# Mutating a minibinder against a bacterial tyrosine phosphatase

The target is a protein-tyrosine-phosphatase from Actinomycetota, possibly a single domain of a longer protein. Its binding site consists mostly of loops, with a few adjoining helical residues.

Target sequence: MTAAADTRPVVCFLCTGNAARSVMARAMFADRAPGYRAVGAGTLVLEGHPMSQRTRRALARYGIVDAGHRSSQFGADHASADLVIAMEPGHVAWVRRHHPGAAARTSTLPYLVDHLPVEGLLADRVAALDLATVEVQAWEEVVDPASGDQEVFDACAADLDRMVDGLIARLP

Starting binder, 64 residues in three helices: MSKIEKLKKELEELVKEYLDHHDENDPEVQELKLERIKNMNEEQLKEFIAYFKERVKIMKKQRR

Modelled complex:
């Protein structure tokens, strides 16, 4: 009984298949932000699968190994996260439709990098953004590498590397 | 063949084509994906078919 309650804020990284974008972002965030518990999910997932080989190779360039990853469908447990971080506008719209109780805590990674307030309790900073109703713009996309070659996955990882660091800078 | 069975076959072929393009040829991974498809209802099948059709379409534009 040494497994004490984990009181860390929970951040859920959300993409479509939970095989590339959310996997890389979650792994990078977890590696760099130990004050948070990071989980991942997808909006349309064939559950229980390891990450794609190209995702694994892309993460390896950053010295990150996450062999235990298994794809997971976004559900009630993920919806309870303190912050849900989507990779594109369509993911936010999906959460608003299927999990409206999480809408106020769901935004895109690009938006949060630019707009997440840097002071106060996380819940108050998130509430200040009015995320259930804010208009989500087309620029708020991390491009899905899933149809591309390894170079496309590596480029996506480089974008996520930069954005995850930008997000963490706002989460002190 | 029923409507549902036709949709399952269509999705299976799309998933196989997608996985082959990404060199994801591990039989265990392929078998797990086929198992997941077996239990889908019509709404799920249509959603996954639309997704994988788009992914395969993009892959074919880029592949040489």
């Amino acid at each position: 009984m040494t497994a004490a309650a984990d009181t860390r804020p929970v951040v859920c990284f959300l993409c479509t298949g939970n095989a590339a974008r959310s996997v890389m972002a979650r792994a990078m965030f977890a590696d760099r932000a130990p004050g948070y518990r990071a989980v991942g999910a997808g909006t349309l997932v064939l559950e229980g699968h390891p990450m794609s080989q190209r995702t694994r190779r892309a993460l390896a360039r950053y010295g990150i190994v996450d062999a235990g990853h298994r794809s997971s469908q976004f559900g009630a447990d993920h919806a309870s996260a303190d912050l849900v971080i989507a990779m594109e506008p369509g993911h936010v719209a999906w959460v608003r439709r299927h999990h409206p109780g999480a809408a106020a805590r769901t935004s895109t990674l690009p938006y949060l990098v630019d707009h997440l307030p840097v002071e106060g309790l996380l819940a108050d900073r998130v509430a200040a953004l009015d995320l259930a109703t804010v208009e989500v713009q087309a620029w708020e996309e991390v491009v899905d590498p899933a149809s591309g070659d390894q170079e496309v996955f590596d480029a996506c990882a480089a974008d996520l590397d930069r954005m995850v660091d930008g997000l963490i800078a706002r989460l002190p | 063949m029923s409507k549902i069975e036709k949709l399952k076959k269509e999705l299976e072929e799309l998933v196989k084509e997608y996985l082959d393009h990404h060199d994801e040829n591990d039989p265990e991974v392929q078998e797990l994906k086929l198992e997941r498809i077996k239990n889908m209802n019509e709404e799920q099948l249509k959603e996954f078919i639309a997704y994988f059709k788009e992914r395969v379409k993009i892959m074919k534009k880029q592949r040489r």

On the target, the site comprises loop residues T16, G17, L44 to S52, D144 and A146 to D149, plus helical Q53, R54, V152 and F153. All structures and binding changes here are computed from structure predictions rather than measured. Each candidate is made from the incumbent, the best design so far, and compared with it. Mutations always refer to the binder.

## Helices 1 and 3 beside the target's A146 loop

The first candidate is Y18R/M59L/Q62H. Binder Y18 hydrogen-bonds to the backbone of target A146, M59 packs against target S147, and Q62 grazes target S147 and G148. With these mutations in place, the binder is predicted to underperform the incumbent. No reliable complex emerges, so contacts cannot explain the decline.

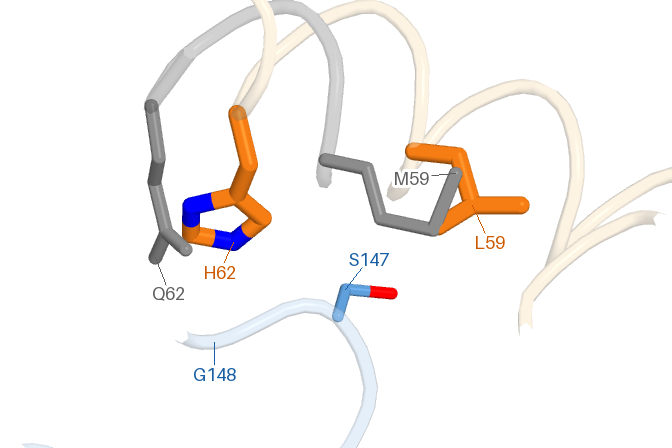
Q62H and M59L near target S147 and G148, with old side chains gray, new ones orange and target residues blue. These views use one predicted model apiece and draw its polar contacts as dashes; a bond that most other predictions lack is treated as absent in the text.

Consider Y18W/E24Q/M59L, which changes Y18 and M59 again, along with E24, which lies against target S52 and Q53 and hydrogen-bonds to the Q53 backbone. Predicted affinity is greatly lowered, and the binder's placement is uncertain. Both candidates so far replace Y18 and M59, so either may matter, but neither is isolated.

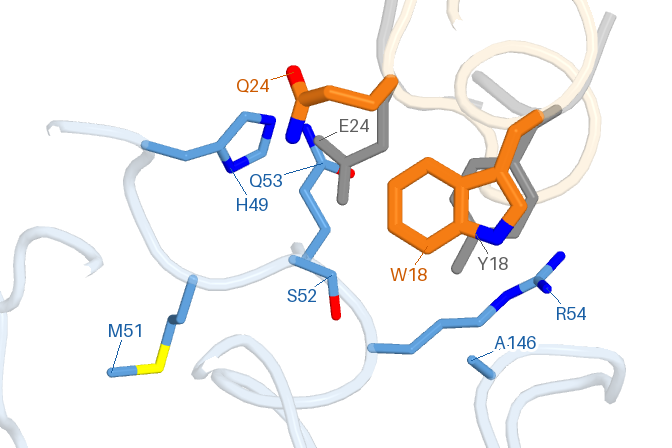
E24Q and Y18W with target H49, M51 to R54 and A146.

In H22Q/Q62Y, the outgoing H22 packs on target R54 and hydrogen-bonds to the target A146 backbone, while Q62 has only its glancing contacts. The pair seems to enhance predicted affinity and becomes the incumbent. Q22 keeps the hydrogen bond, and Y62 finds no consistent partner in this model, leaving the gain unexplained.

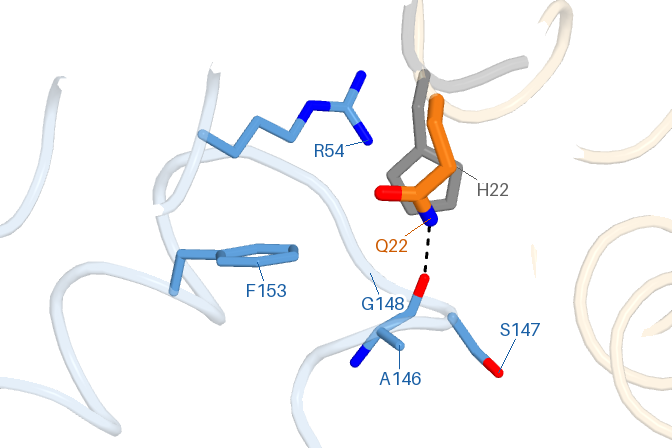
H22Q with target R54, A146 to G148 and F153.

L19Y/H21W/D23G alters the end of helix 1 and the following loop. L19 has no regular contact, H21 brushes target R54, and D23 forms a salt bridge with target R54 and a backbone hydrogen bond to target Q53. The modelled binder appears to outbind the incumbent, and all three mutations are carried forward. Y19 packs on target H49 and W21 hydrogen-bonds to the target S147 backbone, although G23 gives up the salt bridge and Q22 loses its bond to target A146. The larger aromatics plausibly compensate by reaching loops on both sides of the site.

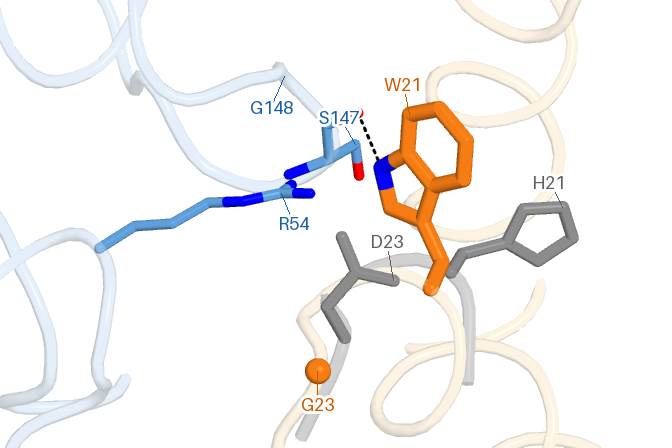
H21W and D23G with target R54, S147 and G148.

## Helix 3 and the loop after helix 1

Consider G23I/F52Y, where G23 skims target Q53 and F52 rests on target L46. Relative to the incumbent, computed affinity is lowered. I23 makes a backbone hydrogen bond to target Q53 and Y52 still meets target L46, so the contacts show no clear cause. A branched residue may strain the loop, or the added hydroxyl may sit poorly beside leucine.

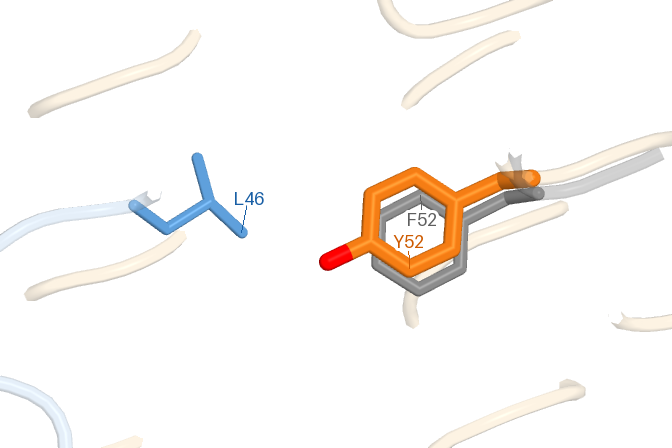
F52Y beside target L46.

Y19K/R55H replaces the tyrosine on target H49 and an arginine that forms a salt bridge with target D144 and a backbone hydrogen bond to target S147. The change seems to diminish predicted affinity. K19 has no lasting contact, and H55 only brushes the D144 loop. Histidine is shorter than arginine and usually uncharged, so the lost salt bridge is a likely cost, alongside the lost ring at 19.

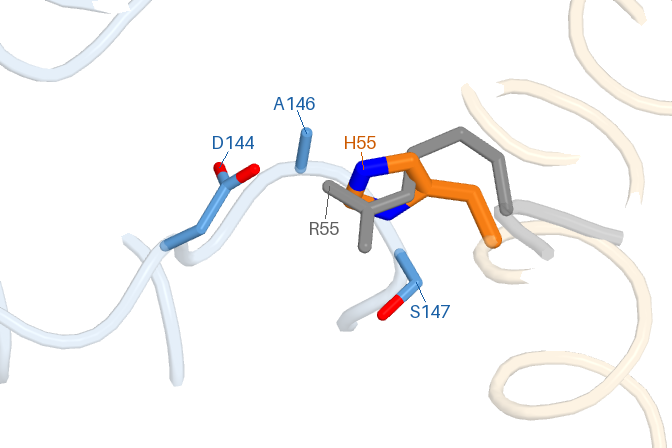
R55H with target D144, A146 and S147.

In Q22N/F48H, the outgoing Q22 lightly touches target R54, S147 and F153, while F48 covers target L44, V45 and L46. With both mutations in place, the binder is expected to underperform the incumbent badly. It has no dependable bound position. A polar imidazole probably suits this hydrophobic stretch poorly, though Q22N may contribute.

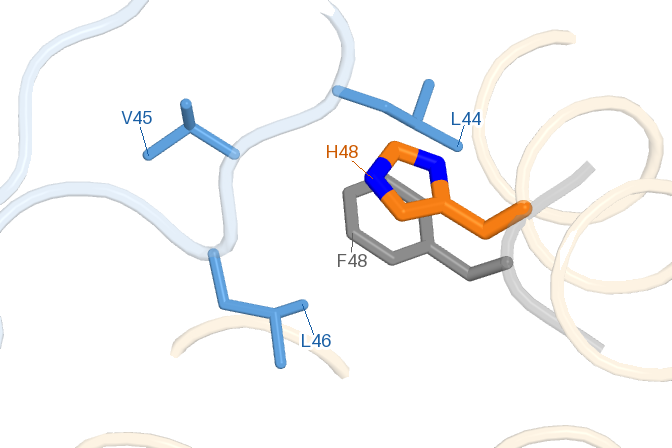
F48H with target L44, V45 and L46.

Consider E24I/V29T. E24 contacts target S52 and Q53, including a backbone hydrogen bond to the latter, and V29 in helix 2 packs on target H49 and P50. Predicted affinity is raised, making this the incumbent. I24 lies along target P50, M51 and S52, while T29 retains target H49. Elsewhere, binder V15 reaches target L46 and W21 packs on target R54 and S147. Isoleucine plausibly suits the nonpolar proline and methionine better than glutamate does, although T29 may share the credit.

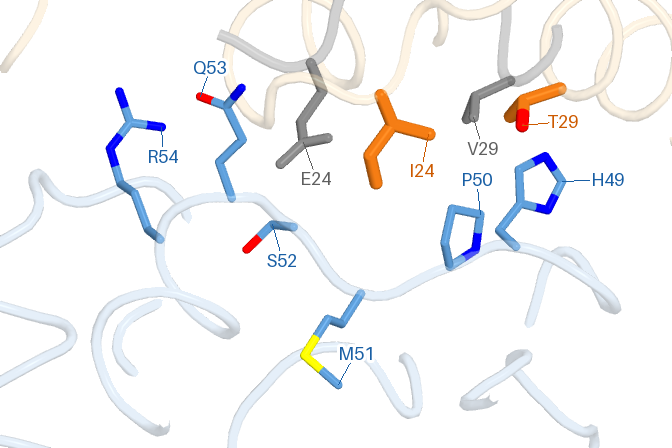
E24I and V29T with target H49 to R54.

## Contacts along the target's L44 to R54 segment

V15T/K33R/F48A changes residues that pack on target L46, target H49 and the target's L44 to L46 stretch, respectively. It seems to diminish predicted affinity sharply. T15 keeps its contact and R33 adds a hydrogen bond to target H49, but A48 reaches only target L44. As with F48H, losing the broad hydrophobic ring is a likely cause.

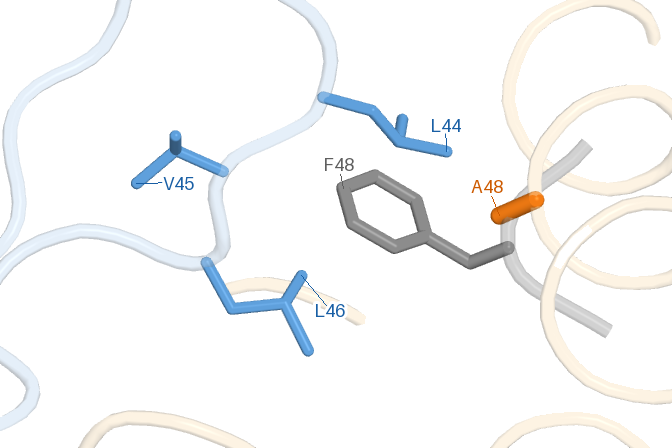
F48A with target L44, V45 and L46.

Y19R/W21Q/I24Y removes the tyrosine on target H49, the tryptophan bridging target R54 and S147, and the isoleucine along target P50 to S52. The modelled binder appears to fall far short of the incumbent. No trustworthy arrangement is found, and the cost cannot be divided among these packing residues.

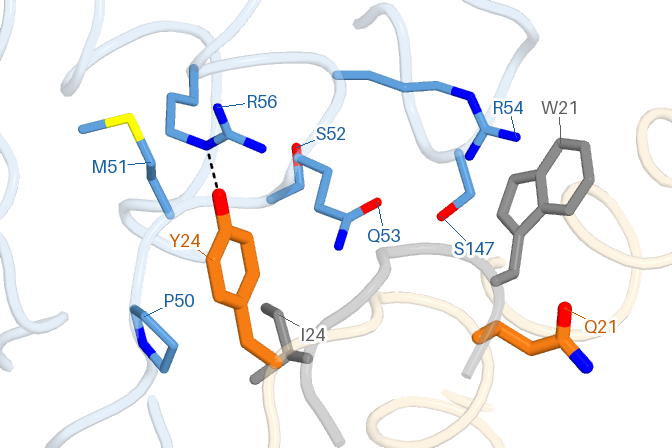
I24Y and W21Q with target P50 to R54, R56 and S147.

Consider Y18D/T29W/R36I. Y18 now only grazes target S147, T29 packs on target H49, and R36 lies against target E47 and hydrogen-bonds to its backbone. Computed affinity is neither clearly raised nor lowered, so the incumbent stays. D18 hydrogen-bonds to target S147, W29 spreads over target L46 and G48 to P50, and I36 packs on target L46 and E47. These gains may be offset by the lost hydrogen bonds of R36 and Q22, and by binder L32 and K33 leaving target H49.

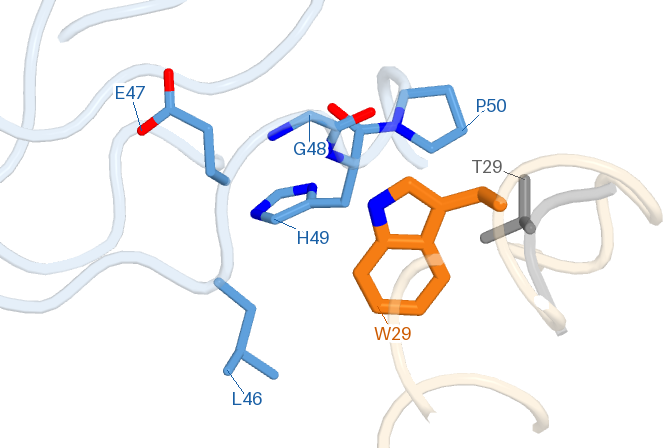
T29W with target L46 to P50.

In I24Q/M40F/E47D, the outgoing I24 lines target P50 to S52, M40 just reaches target L46, and the binder's E47 packs on target L44. The combination seems to diminish predicted affinity. Q24 hydrogen-bonds to the backbone of target P50 and M51, and F40 packs on target L46, but the shorter D47 largely withdraws from target L44. Binder V15 and Q22 also lose contacts. The new hydrogen bonds apparently do not repay the lost packing.

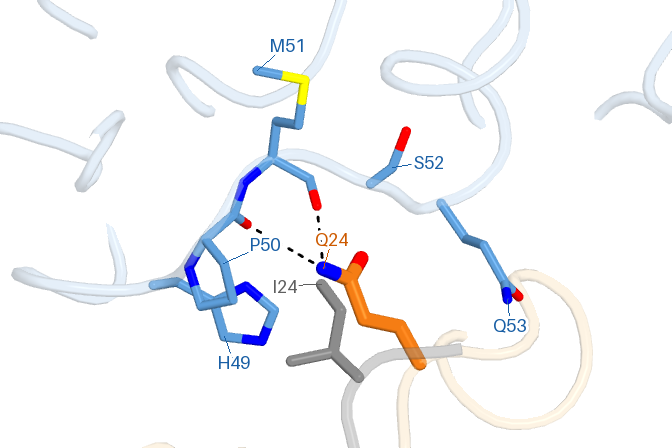
I24Q with target H49 to Q53.

K33Q/Y62R replaces the lysine on target H49 and a tyrosine that, in this incumbent, covers target G148, D149 and V152. With it in place, the binder is predicted to underperform the incumbent. Q33 adds a hydrogen bond to target H49, whereas R62 retains only target G148 and forms no salt bridge with nearby target D149. A flat ring probably fits this surface better than a flexible charged chain.

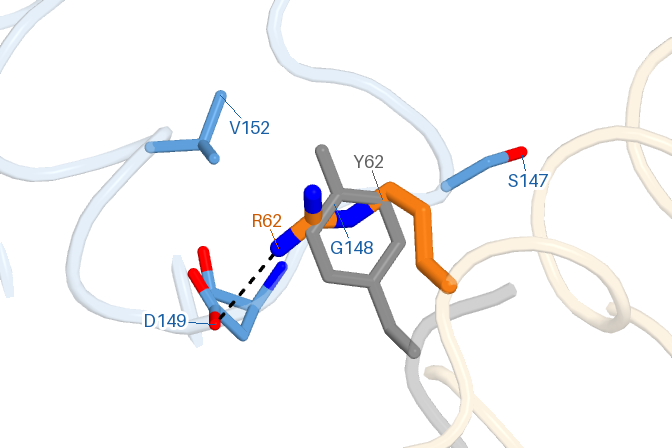
Y62R with target S147 to D149 and V152.

Consider V15I/L32A/F48H. V15 meets target L46, L32 packs on target G48 and H49, and F48 spans target L44 to L46. Predicted affinity is greatly lowered, with no credible docking. This is consistent with a need for phenylalanine at 48, although trimming L32 also removes hydrophobic surface.

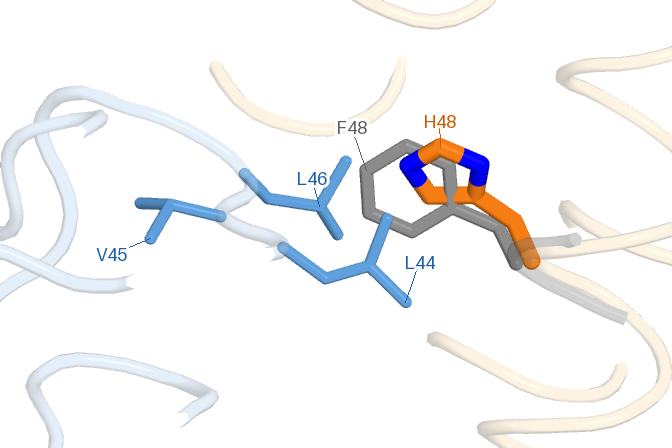
F48H, overlaid on the incumbent's pose, with target L44, V45 and L46.

Y19F/I24K/R36E alters the residues facing target H49, P50 to S52, and E47, respectively. It seems to diminish predicted affinity severely, leaving the complex poorly defined. E36 could repel target E47 and K24 puts charge against a partly nonpolar surface, but neither effect can be separated from the loss of the Y19 hydroxyl.

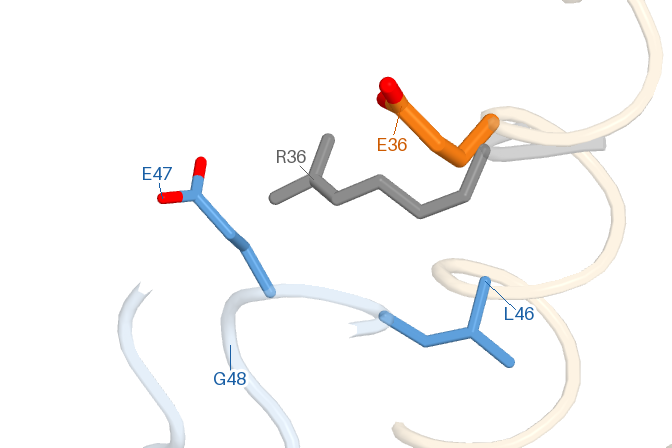
R36E, overlaid on the incumbent's pose, with target L46, E47 and G48.

## Helices 1 and 2 and their neighbours across the site

V15P/G23T replaces the valine on target L46 and the glycine skimming target Q53. The modelled binder appears to underperform the incumbent by a wide margin, and its placement is unreliable. Proline probably disrupts helix 1, and threonine, branched like the earlier isoleucine, may constrain the loop.

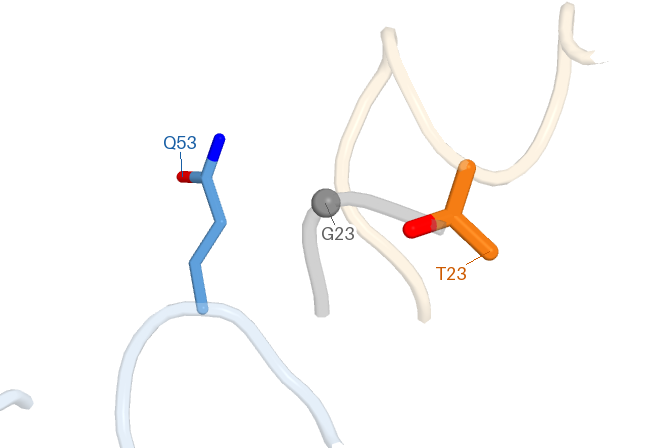
G23T, overlaid on the incumbent's pose, beside target Q53.

Consider Y19L/W21S, which removes the ring on target H49 and the ring that packs and hydrogen-bonds across target R54 and S147. Computed affinity is far lower, and no convincing complex forms. Leucine was already at 19 in the starting design, so serine's inability to span the tryptophan's contacts is an attractive explanation, though it is not tested alone.

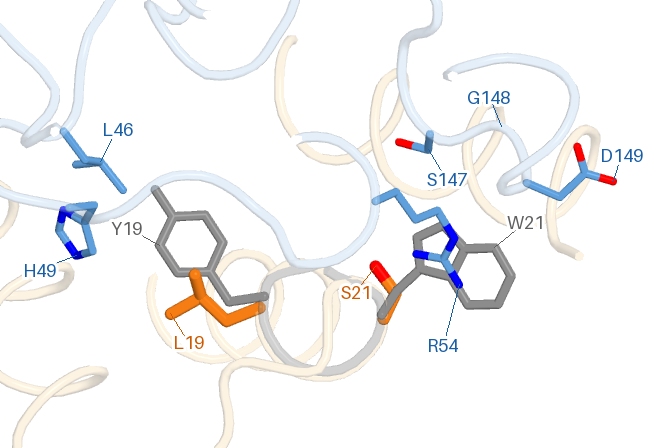
W21S and Y19L, overlaid on the incumbent's pose, with target L46, H49, R54 and S147 to D149.

In K33E/M40V, the outgoing K33 packs on target H49 and M40 scarcely reaches target L46. The pair seems to leave predicted affinity essentially intact and is not adopted. E33 hydrogen-bonds to target H49, and V40 remains peripheral. Tolerance of the charge reversal suggests that a positive charge at 33 is dispensable.

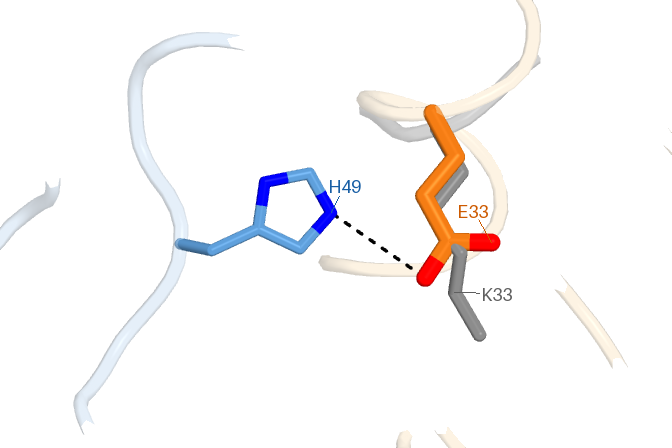
K33E beside target H49.

I24Q/E47L changes the isoleucine along target P50 to S52 and the binder glutamate on target L44. With it in place, the binder is expected to underperform the incumbent substantially. L47 keeps the target L44 contact, and Q24 hydrogen-bonds to the target M51 backbone. As in I24Q/M40F/E47D, position 24 stops packing on target P50 and M51, and binder V15 leaves target L46. This implicates I24Q, although both candidates also change position 47, and the contacts do not explain the larger drop here.

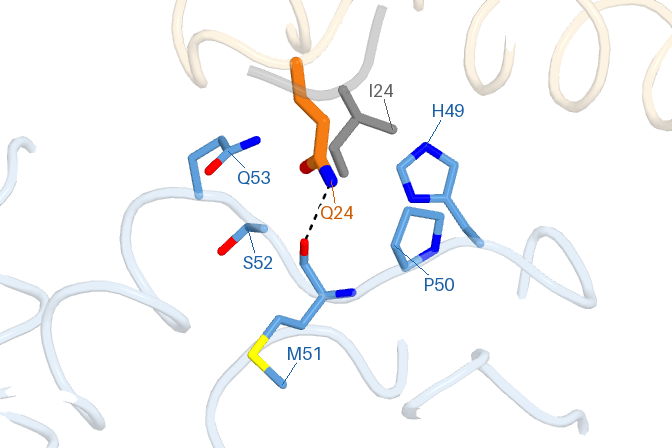
I24Q with target H49 to Q53.

## The resulting design and what the target favors

The best design overall is the E24I/V29T candidate, which carries L19Y/H21W/H22Q/D23G/E24I/V29T/Q62Y relative to the start. It is predicted to bind far better than the starting binder, and its interface is modelled with confidence.

Final sequence: MSKIEKLKKELEELVKEYYDWQGINDPETQELKLERIKNMNEEQLKEFIAYFKERVKIMKKYRR

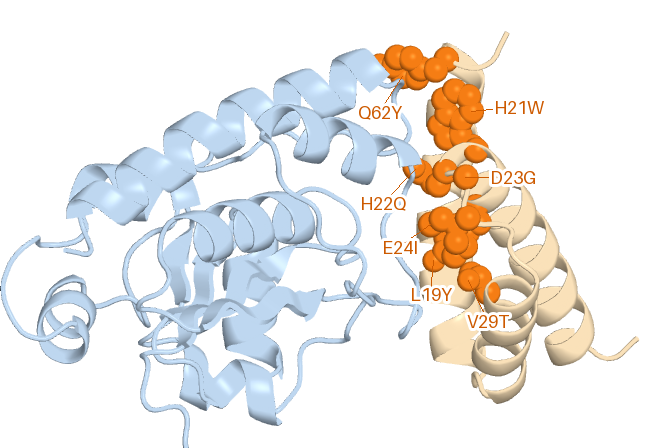
The final complex, with the target pale blue, the binder pale orange and side chains that differ from the start as orange spheres.

The predictions favor broad packing across the target's loops, with the caveat that every candidate changes several positions. Target L44 to L46 calls for hydrophobic cover, centred on binder F48 and supported by V15, Y51 and F52. Target H49 is met by an aromatic at binder position 19, together with L32, and target P50 and M51 favor a compact nonpolar residue such as I24. Binder Q22 hydrogen-bonds to target S52, and a large ring at 21 links target R54 to S147. Beyond it, the models favor a long positive side chain at 55 to pair with target D144, and a flat aromatic at 62 over target G148, D149 and V152.

Binder positions 18, 29, 33, 36 and 40 accept some substitutions in the final background, though without predicted gain. The predictions disfavor small or polar replacements for F48 and W21, polar residues in place of I24, branched residues at G23, proline within helix 1 and, more tentatively, a negative charge facing target E47. Added hydrogen bonds repeatedly fail to raise predicted affinity when existing packing is lost.